Reading an antibody interface on ribonuclease P protein component 2

A tryptophan sits on a strand of ribonuclease P protein component 2 from Euryarchaeota, offering a broad aromatic surface to an antibody Fv. Helices lie to one side of it, and further strands and an arginine-rich loop complete the site. All structures and binding effects here are computational estimates that only experiments could confirm.

The target sequence is: MKNLPSSLRERKRYVAFEVLSAEKISRSELINEILASASSLLGDVGANLCNLWVLNFDGKRGVLRCAHDRVSMVRAALATINRVQGVRVGIHVLGTSGTVKKITETFMIQVDHTP

The starting Fv is: VH: EVQLVQSGPEVKKPGASIKVSCRASGYTISLYSTTWVRQAPGQGLEWMGWILIALRMRNSAQKFQGRVTMTTDTSTSTAYMEVRSLRSDDTAVYYCARGDLLDDDDDYRDYWGQGTLVTVSS VL: DIVMTQSPLSLPVTLGQPASISCRSSRGLGYEQMPPPINWFQQRPGQSPRRLIHNVSNRDSGVPDRFSGSGSRTDFTLKISRVEAEDVGVYYCMQDFEDPRTFGQGTKVEIK

Co-folded model of the target and the binder:
Amino acid sequence: MKNLPSSLRERKRYVAFEVLSAEKISRSELINEILASASSLLGDVGANLCNLWVLNFDGKRGVLRCAHDRVSMVRAALATINRVQGVRVGIHVLGTSGTVKKITETFMIQVDHTP
Amino acid sequence: EVQLVQSGPEVKKPGASIKVSCRASGYTISLYSTTWVRQAPGQGLEWMGWILIALRMRNSAQKFQGRVTMTTDTSTSTAYMEVRSLRSDDTAVYYCARGDLLDDDDDYRDYWGQGTLVTVSS
Amino acid sequence: DIVMTQSPLSLPVTLGQPASISCRSSRGLGYEQMPPPINWFQQRPGQSPRRLIHNVSNRDSGVPDRFSGSGSRTDFTLKISRVEAEDVGVYYCMQDFEDPRTFGQGTKVEIK
């Protein structure tokens, strides 16, 4: 189907996060660990329903997309991660939003208020 | 609506640098990722990197690290990609692109600039 | 880097007939039960690329339904059910699993 009205489109949420680690983490290994955590927490079906994907990751900060009604579960999956490819990590959620535009605006506001 | 308009073609000598501009309209450039892709004449596409300036994030292919700089000037809504120490094998059409960073206004689609031919010759 | 290998590299087709383009990755992409991160692009002669398919099988806005994608793990396919004259161009797969993102070599579709 093309050009569906916005009320019929799958609603999404975006999660900005930071990976706290002594070493840089590759995008693919982070994706694998996030998806494995979601599957462990929710089962394979539950993880699929999250519609989860990492959009951008620079080795420290990233943005992921998930289903709008799964944000709490995704945050829980991120919170349980303490290793990626044997490297100890911590993942902090920086913010969530219904659009990428709003997630970037929210992050900019937080940065502006932190001199 | 959404448009990306790039700077015109340039001819450079080996060792010089080039700064390709990509002017965005129809959206706030700093709040979306801008991706750079190049294409040597008669060849396929090569991903170079991306910048998302509002989150102070960027990444690039290792072969370009050290001589490629990507920046964004929010006051002119323009992204830039600079390649230093040009070689003849940097001859290519350079594209900027914005992917589908979804909001309620846009469907799934990408947007590309028209391309900038950079020719490096002695 | 993940290498994406397309075949064929040249694909002459007759108008109205189907076309099929294969793309294989050098390693498994994505997690077992999740859609693999493969996009397909079209570049018509003299034009910028345009995404046709995202996440293996999802058509972008305005892409005709004669285009379809499928595949899993390392093997992916773009199909055109009935080739039209406007489908002439070069088609690229691209993996979205790791940076650097990488494209296949391209498949040139021509009307014979």

HC and LC mark the binder's heavy and light chains, each numbered sequentially rather than by an antibody scheme; residues without either mark belong to the target. Each variant is built on and compared with the incumbent, the best design so far.

What happens with HC D107P + LC R101E? The aspartate grazes target R9, while the arginine hydrogen-bonds to the backbone of target L55 and lies near the like-charged R27. The variant is predicted to be strongly deleterious. The proline makes no lasting contact, the glutamate bonds to the backbone of M1, and the binder shifts, taking LC F97 off I31. Proline may distort the loop, but either replacement could be responsible.

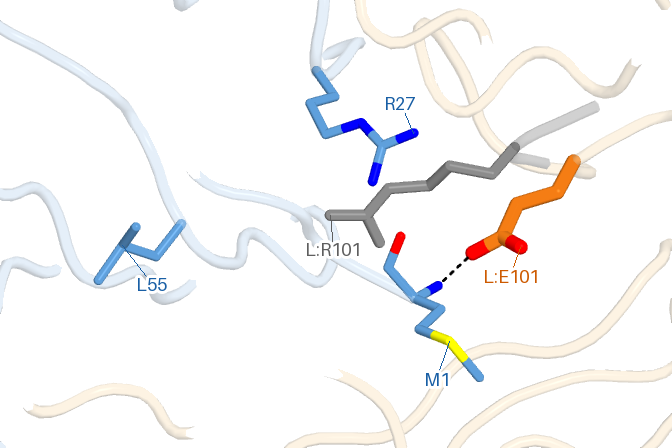
LC R101E near target M1, R27 and L55, with the old side chain gray, the new one orange and target residues blue. These views use one predicted model apiece and draw its polar contacts as dashes; only those that persist from model to model count as bonds in the text.

How does HC S33G fare, given that the serine only brushes target N56? It is predicted to be neutral. Glycine gives up that contact, while HC R56 gains a salt bridge to D112 and HC Y108 settles against K12. The serine probably contributes little.

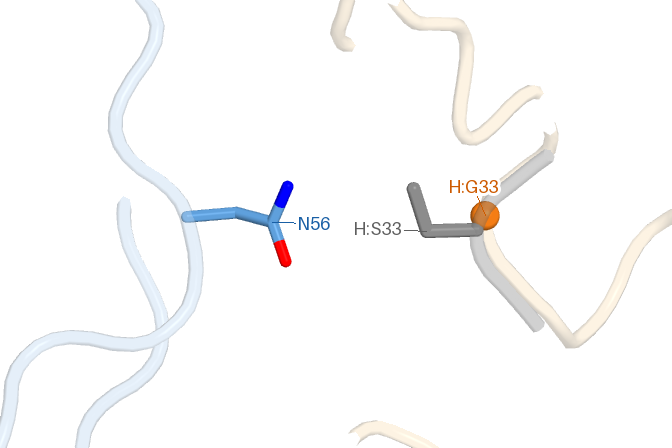
HC S33G beside target N56.

What of LC M34Y + LC R101W? The methionine rests on target L35, N48 and L52, and the arginine bonds to the L55 backbone. The pair is predicted to be deleterious. Tyrosine keeps L35 and L52 and bonds to the L52 backbone, but tryptophan finds no stable partner. The binder moves, and LC R27, LC D96 and LC F97 each lose a contact with the helix bearing target R27, which may explain the cost.

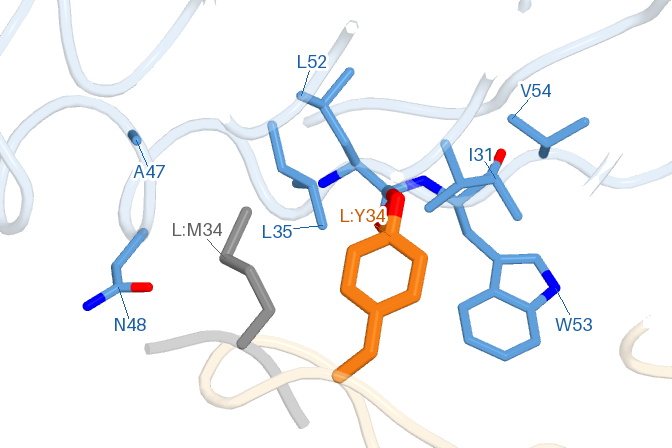
LC M34Y among target L35, N48, L52 and W53.

What follows from HC L102E + LC D96G? The leucine lightly touches target Y14 and V100; the aspartate holds R27 by a salt bridge and a backbone hydrogen bond. This is predicted to be deleterious. The glutamate pairs with R65, but glycine keeps only the backbone bond, and LC F97 leaves I31. The new charge pair seems not to repay a looser hold on the helix.

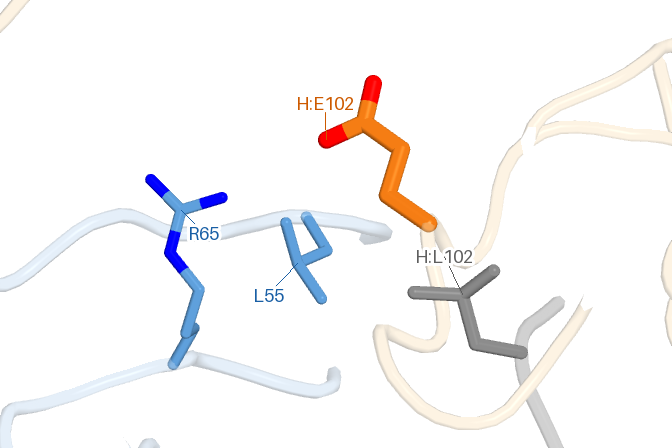
HC L102E near target L55 and R65, with the old binder laid onto the new pose.

And HC L55W + LC Q33H, where the leucine lies against target T104 and F107 and the glutamine against D44? The effect is predicted to be neutral. Tryptophan covers V63, I103 and T104 and hydrogen-bonds to T104, while histidine bonds to D44 and, through backbone, to N48. HC M57 loses N56. Both rings appear to fit, yet added contacts need not add predicted affinity.

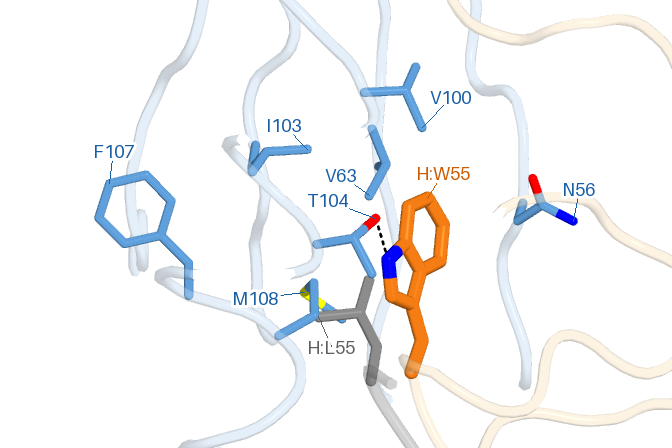
HC L55W among target V63, I103, T104 and F107.

What does HC L102W + LC D96S do, replacing the leucine near target Y14 and V100 and the aspartate paired with R27? It is predicted to be strongly deleterious. Tryptophan reaches L55, but serine cannot form the salt bridge. LC F97 leaves I31, and LC E98 loses its bonds to the R27 and S28 backbone. The helix contacts again look important, though the bulky ring may share the blame.

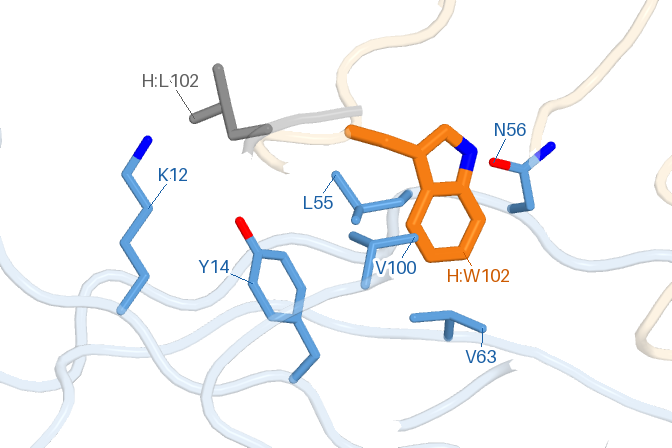
HC L102W near target Y14, L55 and V100.

How about HC M57Y + LC F97Y? The methionine nestles among target N56, D58, R61 and G62; the phenylalanine covers S28, I31 and N32 and makes a backbone bond to R27. The variant is predicted to be strongly deleterious. No reliable binding arrangement emerges, so new contacts cannot be read. One or both sites may lack room for tyrosine.

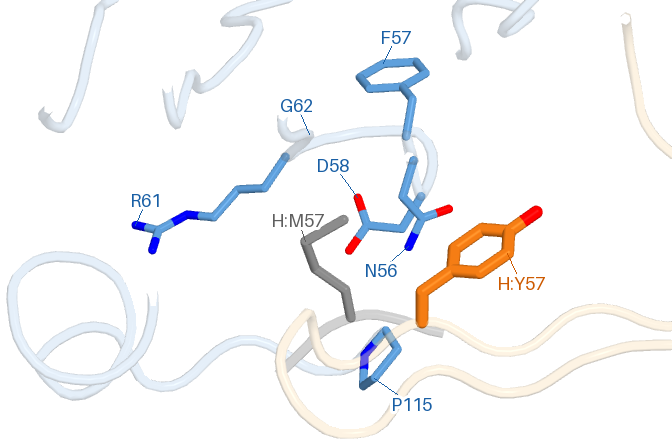
HC M57Y with target N56, D58, R61 and G62.

Where does HC L102M + LC E98T lead? The leucine skims target Y14 and V100, and the glutamate bonds to S28 and the backbone of R27 and S28. This too is predicted to be strongly deleterious, with the binder's placement uncertain. An acid suits the exposed backbone NH groups at a helix's start, and threonine may be a poor substitute, although its effect is not isolated.

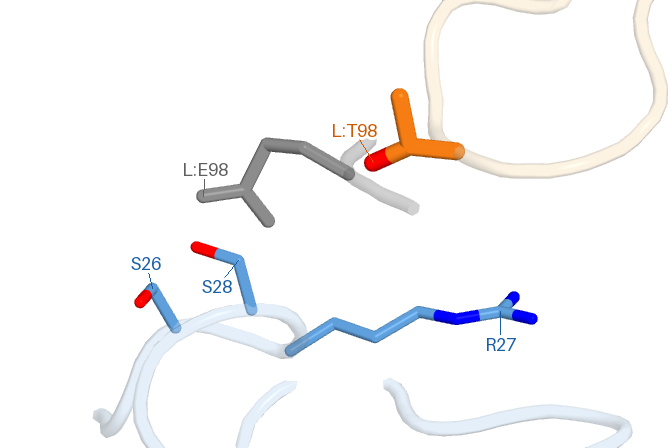
LC E98T with target S26, R27 and S28.

What comes of HC L31M + HC Y108W? The leucine has only glancing contact with target V100, K101 and T104, as does the tyrosine with K12. Together they are predicted to be neutral. In a shifted pose, methionine lies against V100 and K101, and tryptophan against K12 and R65. Extra bulk on these largely charged surfaces apparently earns little.

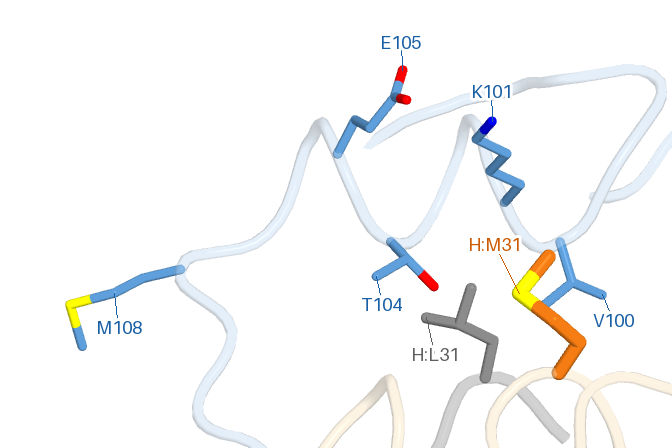
HC L31M near target V100, K101 and T104.

What about HC R58K + LC R101Q, where the first arginine grazes target D58 and the second bonds to the L55 backbone beside R27? The result is predicted to be deleterious. Lysine still grazes D58, whereas glutamine holds nothing steadily. LC F97 loses I31, and both it and LC E98 lose backbone bonds involving R27. Removing a like charge does not seem sufficient when neighboring contacts loosen.

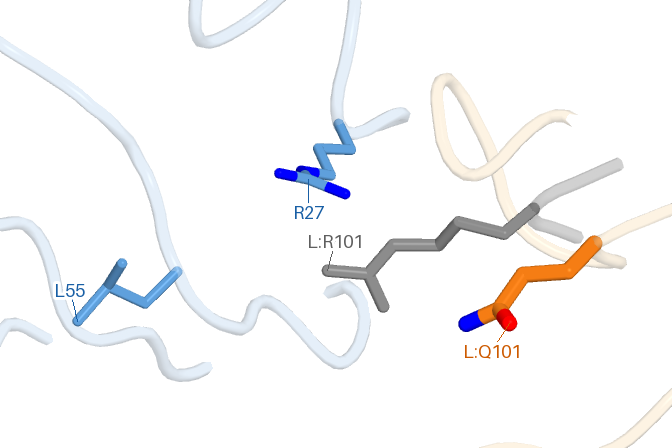
LC R101Q near target R27 and L55.

How does HC A54F + HC D103L turn out? The alanine just reaches target T104 and M108, and the aspartate rests on T99. The combination is predicted to be deleterious. Phenylalanine meets V100, I103 and I109, leucine makes a backbone bond to Y14, and the binder shifts. These contacts do not explain the decline, though losing an acid near the basic loop might.

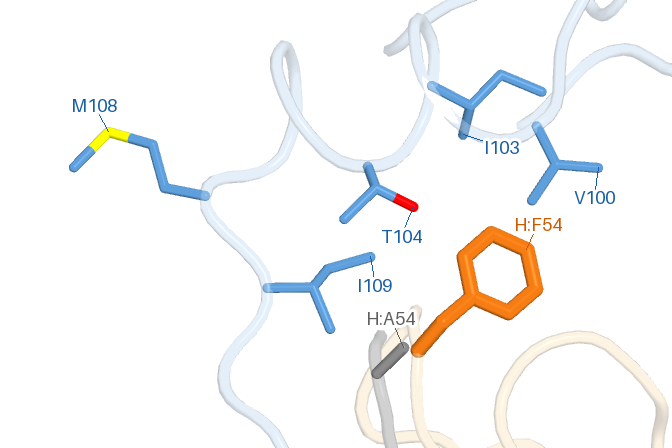
HC A54F among target V100, I103, T104 and I109.

What does HC L31D do to the leucine's faint contact with target V100, K101 and T104? It is predicted to be beneficial, and the variant becomes the incumbent. Aspartate stays loosely beside V100 and K101 without a salt bridge, so contacts alone give no explanation. An acid plausibly suits the lysine's surroundings better than leucine or methionine does.

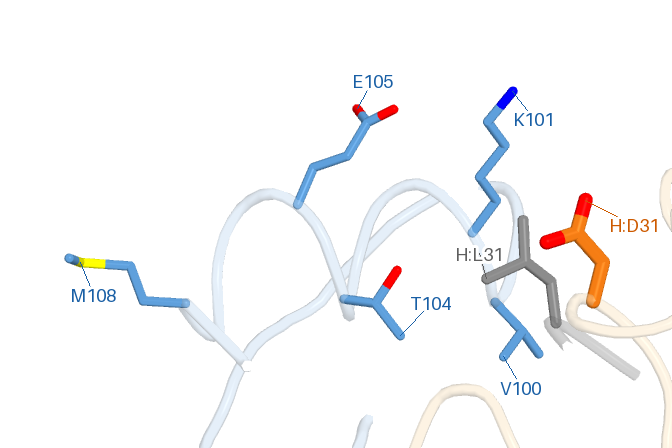
HC L31D near target V100, K101 and T104.

What is the effect of LC E32R + LC E98D? LC E32 has no regular partner, while LC E98 now bonds to target S26 as well as S28 and the R27 and S28 backbone. The pair is predicted to be beneficial, and both replacements join HC L31D in the incumbent. Arginine forms a salt bridge with D44, and the shorter acid keeps all but the S26 bond. Better charge matching is a likely reason, though neither replacement is tested alone.

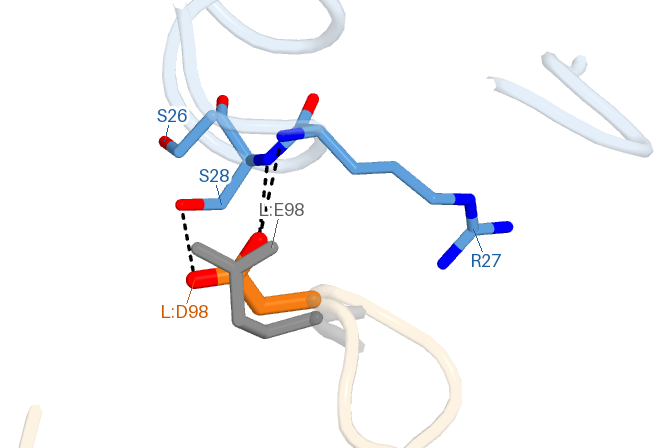
LC E98D beside target S26, R27 and S28.

And HC L101I + HC L102A? The first leucine brushes target Y14 and L55; the second now rests on V100 and makes a backbone bond to Y14. The change is predicted to be neutral. Isoleucine lies against L55 and V100, while alanine only skims Y14. One position may simply take over the other's nonpolar contact.

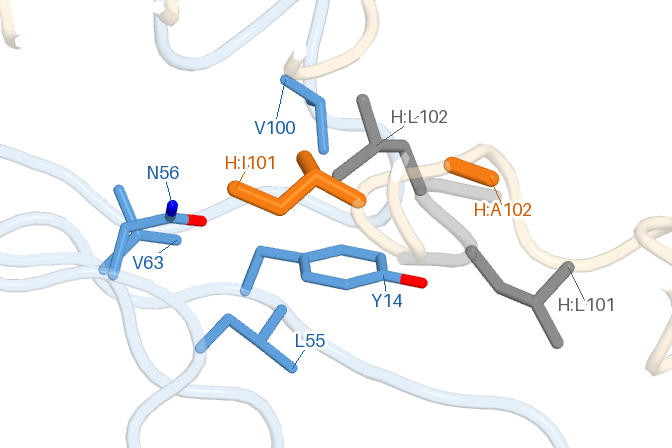
HC L101I + HC L102A near target Y14, L55 and V100, with the old binder laid onto the new pose.

What happens with LC P37Y + LC R101Y? The proline sits on target W53, and the arginine still bonds to the L55 backbone near R27. This variant is predicted to be beneficial and becomes the incumbent. LC Y37 spans I31 and W53 and bonds to the V54 backbone, while LC Y101 lies against R27. LC P35 and LC N55 also reach W53, with the asparagine bonding to R65. Fuller packing may outweigh the loss of the LC D96 salt bridge and of backbone bonds between LC F97, LC D98 and target R27. Unlike the earlier replacements of LC R101, tyrosine packs against the target, but the credit cannot be divided.

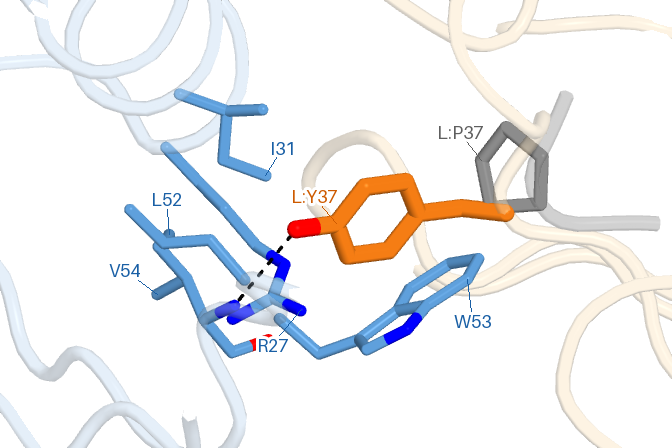
LC P37Y among target I31, W53 and V54.

How does HC I53V + LC N55K compare? The isoleucine makes no persistent contact, and the asparagine touches target W53 and bonds to R65. It is predicted to be neutral. Valine stays uninvolved, and lysine keeps W53 but not R65. LC P35 leaves W53 as LC D98 regains the R27 backbone, so gains and losses may cancel.

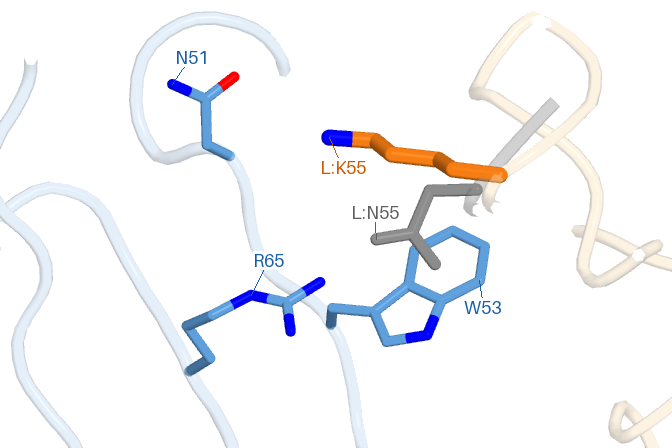
LC N55K near target W53 and R65.

The best design overall carries HC L31D + LC E32R + LC P37Y + LC E98D + LC R101Y. It has a confidently modelled interface and is predicted to bind far better than the start.

Its sequence is: VH: EVQLVQSGPEVKKPGASIKVSCRASGYTISDYSTTWVRQAPGQGLEWMGWILIALRMRNSAQKFQGRVTMTTDTSTSTAYMEVRSLRSDDTAVYYCARGDLLDDDDDYRDYWGQGTLVTVSS VL: DIVMTQSPLSLPVTLGQPASISCRSSRGLGYRQMPPYINWFQQRPGQSPRRLIHNVSNRDSGVPDRFSGSGSRTDFTLKISRVEAEDVGVYYCMQDFDDPYTFGQGTKVEIK

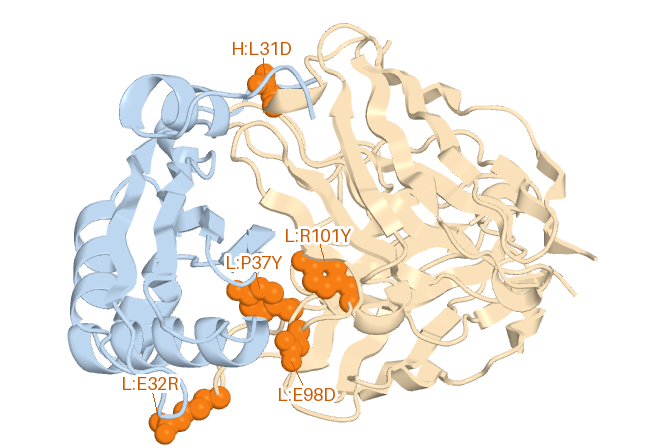
The whole final complex, with the target pale blue, the binder pale orange and side chains that differ from the start as orange spheres.

The predictions favor a close hold on the target helix around R27, S28 and I31. That means phenylalanine at LC 97, an acid at LC 98, the aspartate retained at LC 96, and tyrosines at LC 37 and LC 101, the former linking I31 to W53. Arginine at LC 32 comes with a predicted gain, although its bridge to D44 does not persist in the final model.

On the heavy chain, the models favor HC W50 and HC M57 against the strand around target N56, aspartate at HC 31 beside K101, and the acidic stretch HC D103 to HC D105 facing R9, R11, K12 and R13. They argue against replacements that pull LC F97 off I31, remove the acid at LC 98 or leave LC 101 without a partner, and they offer little reward for extra bulk near V100 and T104.